Student: The target is YhcF, a GntR-family DNA-binding transcriptional regulator from Actinomycetes: MVKIDHQGETPPYEQVRVHYAHAISNRELPVGAKLPTVRALAKDLGLAVNTVARAYRELEEAGLVETRGRAGTVVSANGDSNRERVRAAAAQYAAMSAELGLSSQEAMEIVRAALRA

The starting design is a 92-residue minibinder: SLFDDDDDDDDDDDDDAYILEMLEKMLEKMREIKRESGGKGSAEELAQKTLEYFSKNGDWSKYDPNEVEEEFKSDEDIKNYFKDFFENEILQ

Co-folded model of the target and the binder:
């Protein structure tokens, strides 16, 4: 169960989103697994329904979950596809970095800075 | 009738799907408020206008304020929630 830090800089919706993105990425929630309903999770966490809905919307936009009528929100089969898309982008980045003469260390620092943005 | 939800009988729509639709409608209103301001308001100013709009024209309680006392304890909390949307999604 995700624990919400109301005092930190990370908004609650982002904390919910990251928790589920990690669980899906780590296969703790397999394809087809059902997430708690928005209302149930909001109640459990003491958050606005809109806050949890925002997290679920972002997960769906990322292709990690799907909202399907009476089935609620479930882990999407597209999640593995998204990991492959990111891996492909990294391969393209590596090729560009090599073409432009960047060392591996320089290329990695650029990615680190981008991930902090 | 005792069920009073005859319109609900035709919805295989999940509660989540409806809630996500309502969130999208809220965001569309916020984008409208930005357009009506000529695109010049800060996140703070637009959030204040959004709070005022929903106080006058909408029922904010539909978004469950009584179940979210830890998150939304004051109008300032609600305004900051709107401000975050402007900062991270709408004014991007």
């Amino acid at each position: 169960m995700v624990k919400i830090d109301h005092q930190g800089e990370t908004p609650p919706y982002e904390q919910v989103r990251v928790h589920y993105a990690h669980a899906i990425s780590n296969r703790e929630l397999p394809v087809g697994a059902k997430l708690p309903t928005v209302r149930a999770l909001a109640k459990d966490l003491g958050l606005a329904v809109n806050t949890v809905a925002r997290a679920y919307r972002e997960l769906e936009e990322a292709g990690l979950v799907e909202t399907r009528g009476r089935a609620g929100t479930v882990v999407s089969a597209n999640g593995d596809s998204n990991r492959e898309r990111v891996r492909a982008a990294a391969a393209q980045y590596a090729a560009m970095s090599a073409e432009l003469g960047l060392s591996s260390q320089e290329a990695m620092e650029i990615v680190r800075a981008a991930l902090r943005a | 009738s005792l069920f009073d939800d005859d319109d609900d009988d035709d919805d295989d729509d999940d509660d989540d799907a409806y809630i996500l639709e309502m969130l999208e409608k809220m965001l569309e209103k916020m984008r409208e408020i930005k357009r009506e301001s000529g695109g010049k308001g800060s996140a703070e100013e637009l959030a204040q206008k959004t709070l005022e709009y929903f106080s006058k024209n909408g029922d904010w309680s539909k978004y469950d304020p009584n179940e979210v006392e830890e998150e939304f304890k004051s109008d300032e909390d609600i305004k900051n929630y709107f401000k975050d949307f402007f900062e991270n999604e709408i004014l991007q």

How does it sit?

Tutor: Its first helix lays Ile19, Leu20 and Leu23 across a target surface that includes Val38, Val49 and Ala53. Binder Asp15, Glu24, Asp84 and Glu89 form salt bridges with target arginines, while a loop carrying Glu71 meets target Ala48 and Thr51. All structures and binding effects here are computed, not measured. This design is our first template, the best so far, against which a mutant is judged.

Student: Is Glu70Leu with Phe85Gln likely to harm binding?

Tutor: Yes, likely very harmful. Binder Glu70, in a loop, only grazes target His6 and Gly46, while Phe85, in the third helix, rests on target Arg54. Losing that aromatic ring may matter, but the mutant has no reliable pose to inspect.

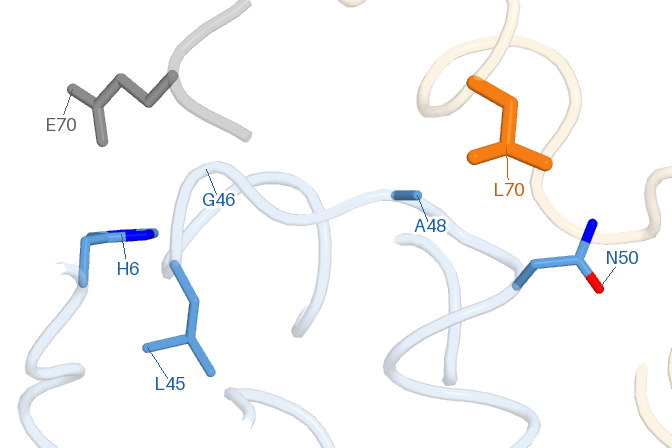
Glu70Leu overlaid on the template's pose near target His6 and Gly46, with the old side chain gray, the new one orange and target residues blue. These views use one predicted model apiece and draw its polar contacts as dashes; a bond that most other predictions lack is treated as absent in the text.

Student: Hypothetically, would Leu23Val with Tyr63Phe make binding worse or better?

Tutor: Worse, by prediction. Leu23 packs against target Ala53, Arg54 and Arg57, whereas valine makes only glancing contact, probably because it is shorter. The binder's loop residue 63 touches the target lightly either way.

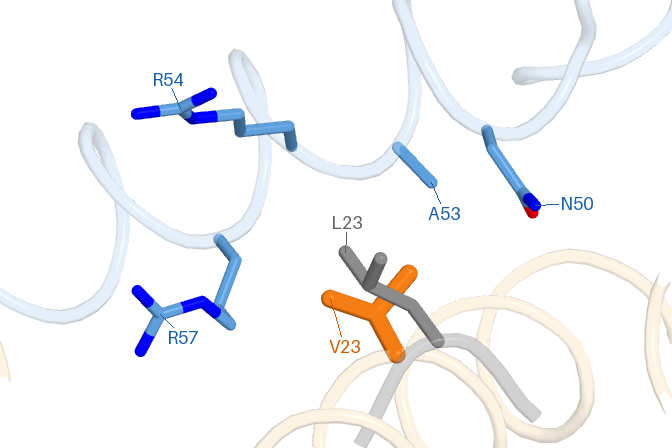
Leu23Val beside target Ala53, Arg54 and Arg57.

Student: Would Asp13Leu with Leu23Glu make the binder better?

Tutor: Probably not; it looks worse. Glu23 keeps only target Arg54 of leucine's partners, and binder Glu24 loses its salt bridge to target Arg57. Despite the nearby arginines, an acid seems a poor substitute for hydrophobic packing. Binder position 13 loses a faint touch on target Gly69.

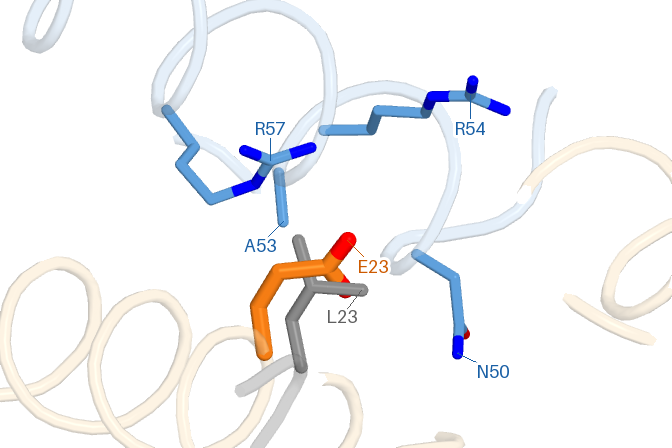
Leu23Glu beside target Ala53, Arg54 and Arg57.

Student: Sort Leu27Phe with Glu89Val: stronger binder, weaker binder, or no change?

Tutor: A weaker binder, as modelled. Leu27 packs on target Arg57, and Glu89 pairs with its charge. Both replacements lie against target Arg54 instead, and the pose shifts. Valine cannot form the salt bridge, which may be part of the cost.

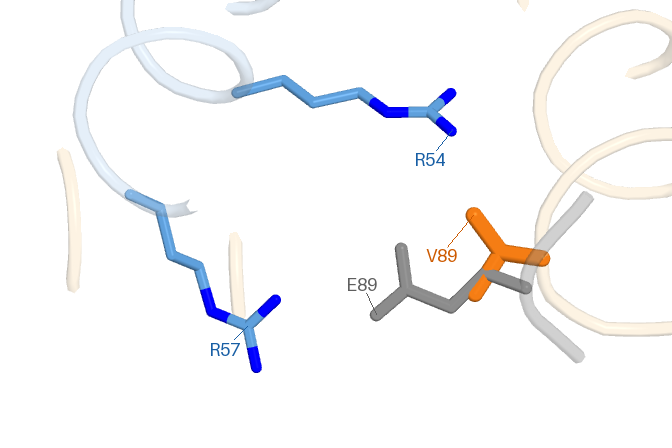
Glu89Val with target Arg54 and Arg57.

Student: Would Asp12Gln with Tyr63Thr be a step backward?

Tutor: No, the prediction is more like standing still. Binder position 12 has no lasting contact either way, and Thr63 gives up only tyrosine's light touch on target Ala48 and Val49. Binder Asp14 takes over from Asp15 in pairing with target Arg39. The template stays.

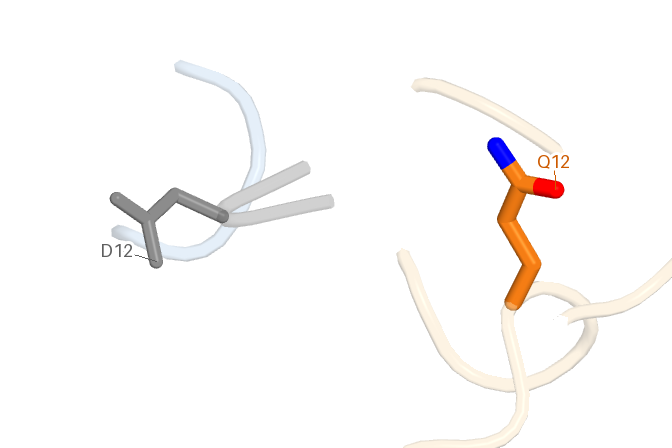
Asp12Gln, with the old binder overlaid on the new pose and no target residue near enough to draw.

Student: Is Glu70Arg with Phe72Trp likely to be harmful?

Tutor: No, likely neutral. Binder position 70 still only skims the target, even with its charge reversed. Trp72 keeps phenylalanine's contact with target Ala48 and also reaches Asn50, without evident gain, so neither mutation is kept.

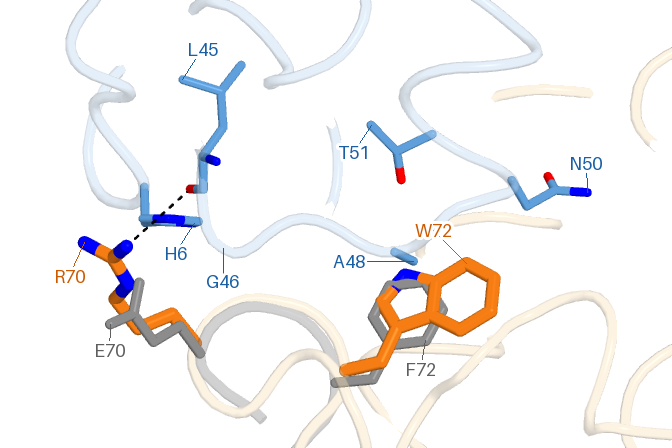
Phe72Trp and Glu70Arg near target His6, Gly46, Ala48 and Asn50.

Student: Would Asp14Thr with Glu71Leu leave binding worse or better?

Tutor: Much worse, in the prediction. Binder Asp14 lies against target Gly69 and Arg70. Glu71 hydrogen-bonds to target Thr51 and the backbone of Ala48, which a leucine side chain cannot do. That is a plausible cause, though no dependable pose emerges.

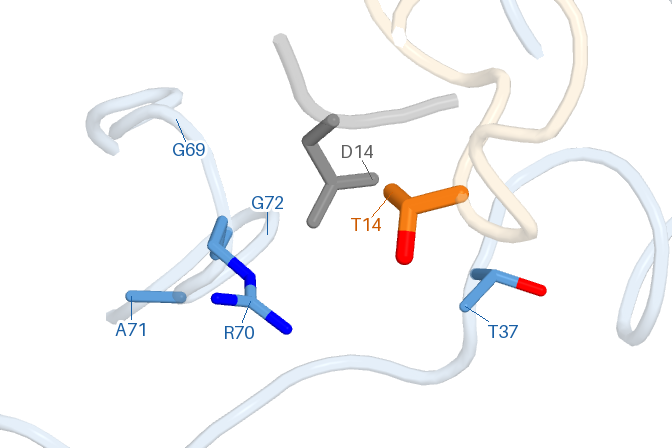
Asp14Thr overlaid on the template's pose near target Thr37, Gly69 and Arg70.

Student: Would Leu20Met with Leu23Asp improve the binder?

Tutor: Probably not; it looks far worse. Both leucines cover target Ala53 and Arg57, and Leu20 also reaches target Thr67. The mutant's placement is uncertain, but a short, charged aspartate would probably be costly in this packed patch.

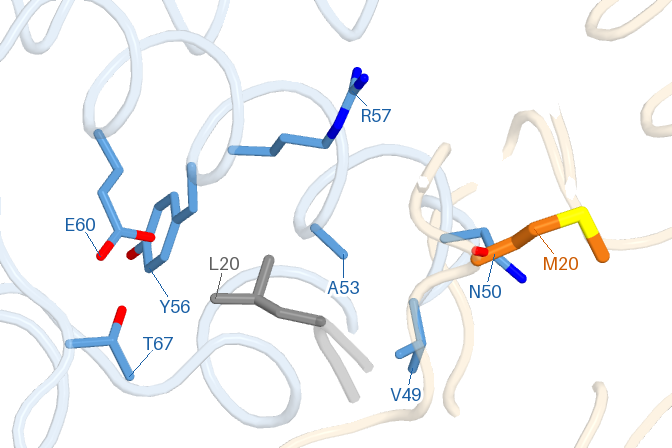
Leu20Met overlaid on the template's pose near target Ala53, Arg57 and Thr67.

Student: Where does Asp64Trp with Asp84Leu fall: stronger, weaker or unchanged?

Tutor: Predicted weaker. Leu84, in the third helix, trades aspartate's salt bridge with target Arg54 for slight contact with Pro11 and Arg54. Trp64 just reaches target Asn50 from a previously idle loop position. The pose also shifts, and binder Glu71 loses its hydrogen bond to target Thr51.

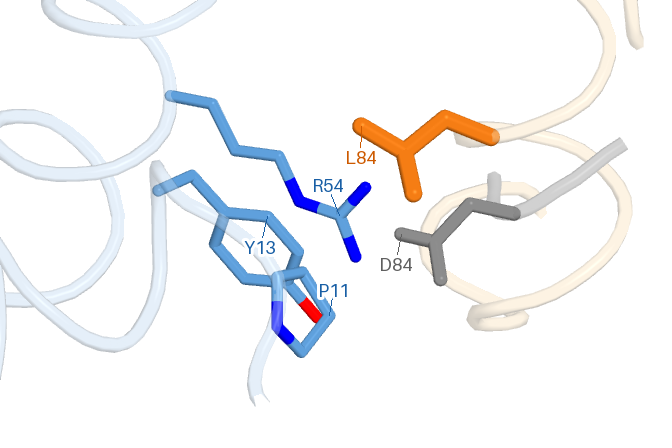
Asp84Leu near target Pro11, Tyr13 and Arg54.

Student: Would Asp15Lys with Ile19Val set the binder back?

Tutor: Yes, predicted binding worsens sharply. Asp15 pairs with target Arg39, and Ile19 packs on target Val38, Arg39 and Val49. Lysine would bring a like charge and valine would fill less space, but without a trustworthy pose both explanations are inferences.

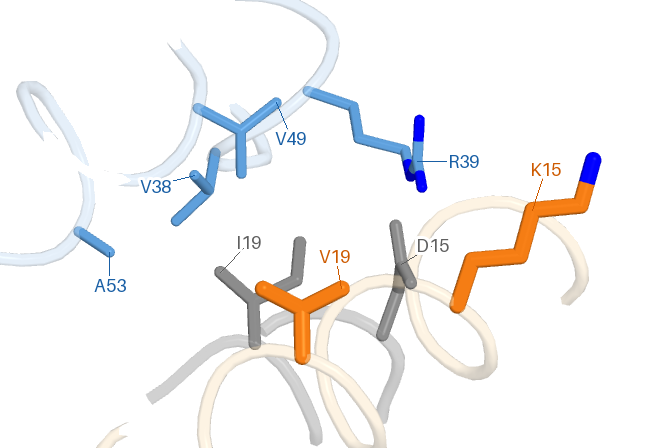
Ile19Val and Asp15Lys near target Val38, Arg39 and Val49.

Student: Is Leu23Glu with Glu71His likely to hurt?

Tutor: Yes, likely harmful. Glu23 again packs only on target Arg54, and Glu24's salt bridge again disappears. His71 bonds to the backbone of target Gly46, but loses glutamate's hydrogen bonds to Ala48 and Thr51. Either change could contribute.

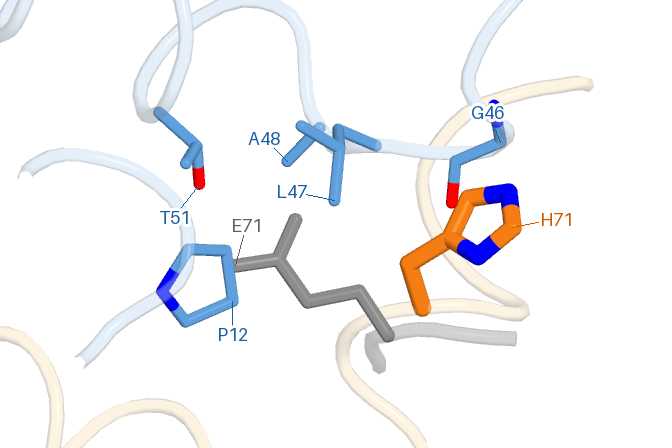
Glu71His near target Gly46, Leu47, Ala48 and Thr51.

Student: Hypothetically, is binding worse or better with Asp64Gly and Glu70Lys?

Tutor: Neither, as computed. Binder position 64 stays off the target, and Lys70 merely brushes target His6. These loop positions seem peripheral, and the template is unchanged.

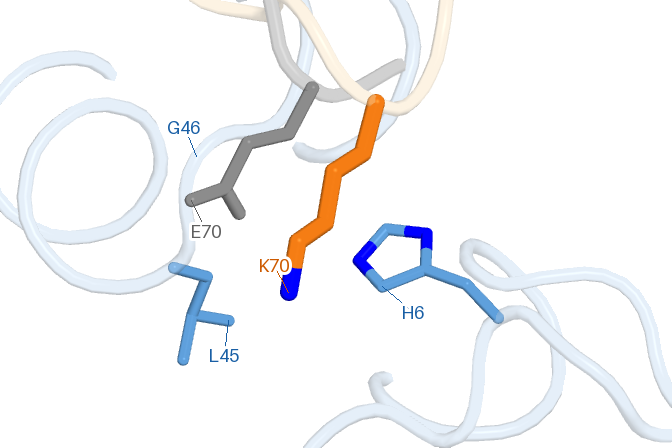
Glu70Lys near target His6, Leu45 and Gly46.

Student: Would Asp16Asn with Phe85Trp make a better binder?

Tutor: Probably, yes. Asn16, in the first helix, preserves aspartate's packing on target Thr37 and Val38 and its hydrogen bonds to Thr73 and the Val38 backbone. Trp85 extends from target Arg54 to Arg57, and a broad aromatic ring suits arginine's flat, charged end. Binder Asp14 also gains a salt bridge to target Lys34. The credit can't be divided, and both mutations enter the template.

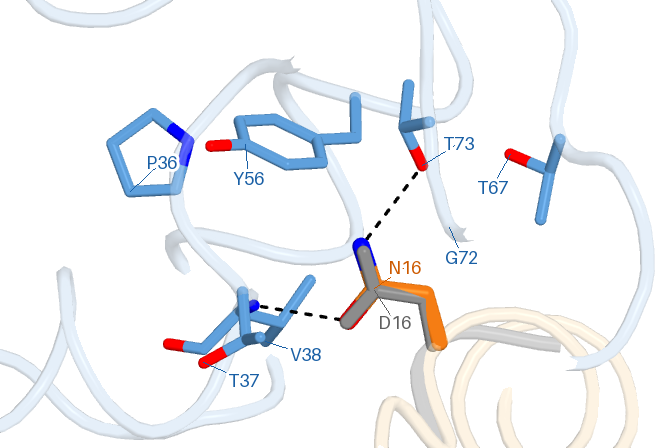
Asp16Asn beside target Thr37, Val38 and Thr73.

Student: How would you sort Asp84Asn with Glu89Arg: stronger, weaker or no change?

Tutor: Far weaker, by prediction, with no convincing pose. In the new template, Asp84 hydrogen-bonds to target Tyr13 and pairs with Arg54, while Glu89 pairs with target Arg57. Neutralizing one acid and reversing the other presumably undoes that charge matching.

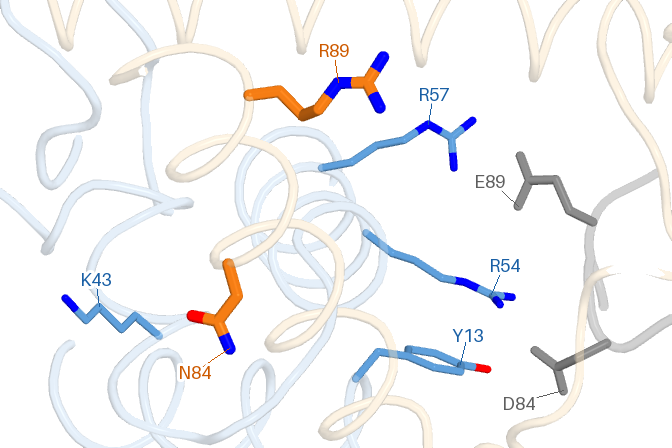
Glu89Arg and Asp84Asn overlaid on the template's pose near target Tyr13, Arg54 and Arg57.

Student: Would Glu67Phe with Trp85Tyr be a step backward?

Tutor: Yes, modelled binding worsens. Phe67 adds loop packing on target Asn50 where glutamate had no stable contact, but Tyr85 keeps only target Arg54 and lets go of Arg57. That fits a preference for the larger ring without proving it.

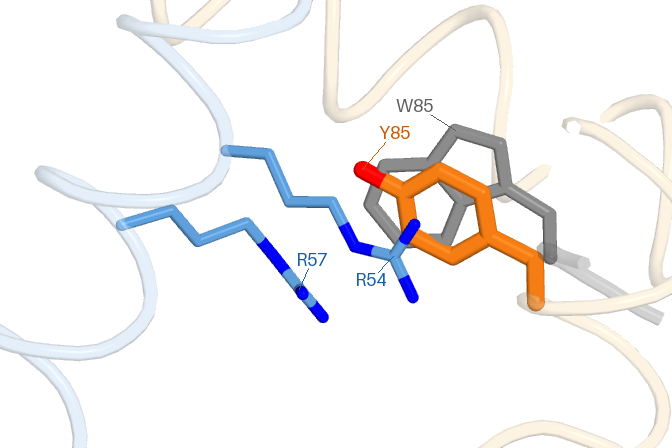
Trp85Tyr with target Arg54 and Arg57.

Student: Is Asp9Glu with Val68Ser likely to harm binding?

Tutor: No, likely beneficial. Binder position 9 has no persistent contact before or after. Val68 has none in this template either, but Ser68 hydrogen-bonds to the backbone of target Gly46 and packs on Leu47 and Ala48. A small hydroxyl group suits exposed backbone, making serine the likelier contributor. Both mutations join the template.

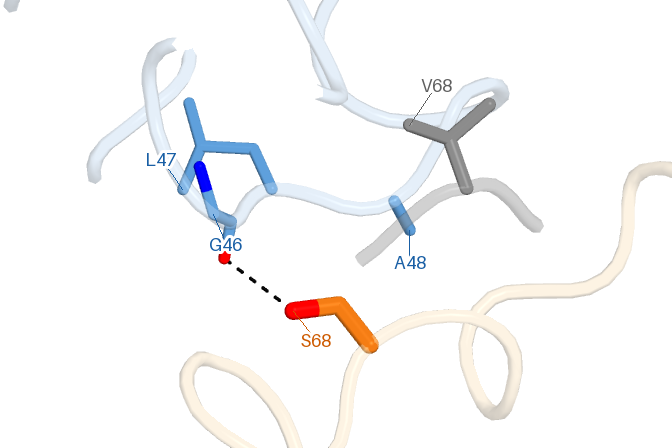
Val68Ser near target Gly46, Leu47 and Ala48, with the old binder overlaid on the new pose.

Student: Would Glu67Phe with Glu71Ile make binding worse or better?

Tutor: Far worse, as predicted. Phe67 finds no lasting contact this time. Ile71 packs along target Gly46, Leu47 and Ala48 but lacks glutamate's hydrogen bonds. Binder Leu23 and Leu27 also lose target Arg57, suggesting that this loop helps seat the first helix.

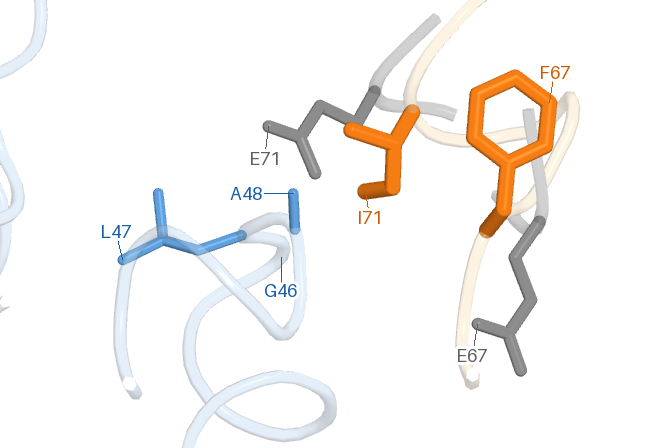
Glu71Ile and Glu67Phe near target Gly46, Leu47 and Ala48, with the old binder overlaid on the new pose.

Student: Would Pro65Lys with Asp84Thr improve things?

Tutor: Probably not; it looks worse. Thr84 still packs on target Tyr13 and hydrogen-bonds to Arg54, but loses the salt bridge and the bond to Tyr13. Binder position 65 stays off the target, though removing proline could loosen its loop, where Tyr63 loses a backbone hydrogen bond to target Asn50.

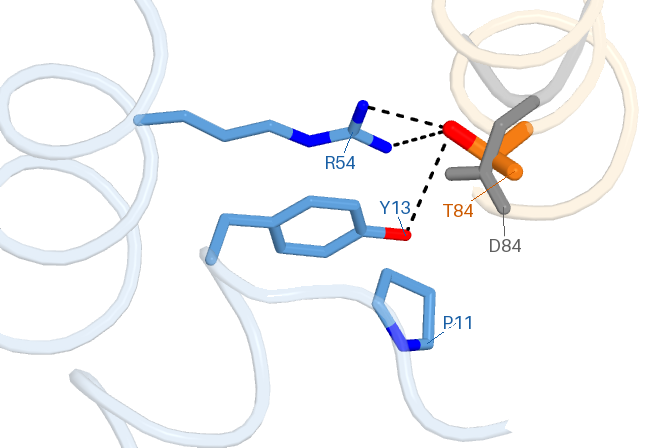
Asp84Thr near target Pro11, Tyr13 and Arg54.

Student: Is Leu23Val with Phe72Met stronger, weaker or unchanged?

Tutor: Expected to be much weaker. Val23 again hardly reaches the target, and Met72 loses phenylalanine's packing on target Ala48. Binder Tyr81 also loses a hydrogen bond to target Asn50 and its packing on Arg54, so the damage appears to spread.

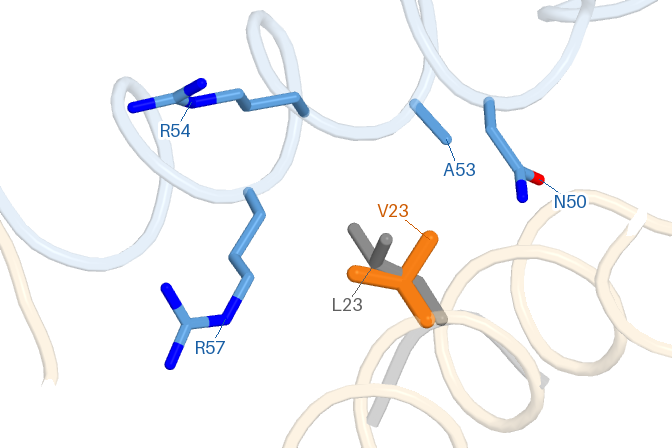
Leu23Val near target Asn50, Ala53, Arg54 and Arg57.

Student: Which design comes out best overall?

Tutor: The template carrying Asp9Glu, Asp16Asn, Val68Ser and Phe85Trp, which has a confidently modelled interface and is predicted to bind far better than the start: SLFDDDDDEDDDDDDNAYILEMLEKMLEKMREIKRESGGKGSAEELAQKTLEYFSKNGDWSKYDPNESEEEFKSDEDIKNYFKDWFENEILQ

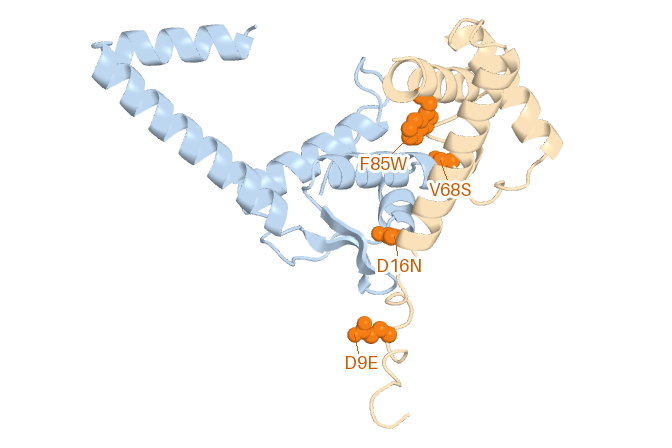
The whole final complex, with the target pale blue, the binder pale orange and side chains that differ from the start as orange spheres.

Student: So what does this target want from a binder?

Tutor: The predictions favor a hydrophobic helix face of Ile19, Leu20 and Leu23 over target Val38, Val49 and Ala53, with Asn16 hydrogen-bonding at one end. Around it, they favor acids facing the target's positive charges: Asp14 at Lys34, Asp15 at Arg39, Asp84 at Arg54, and Glu24 and Glu89 at Arg57. Tryptophan at binder position 85 spans target Arg54 and Arg57. Against the target's Gly46 to Thr51 stretch, they favor hydrogen bonding from Ser68 and Glu71, with an aromatic ring at binder position 72.

They argue against shortening or charging Leu23, replacing Glu71 with a hydrophobic residue, or removing the acids at binder positions 84 and 89. Since the mutations come in pairs, each of these single-position preferences remains an inference.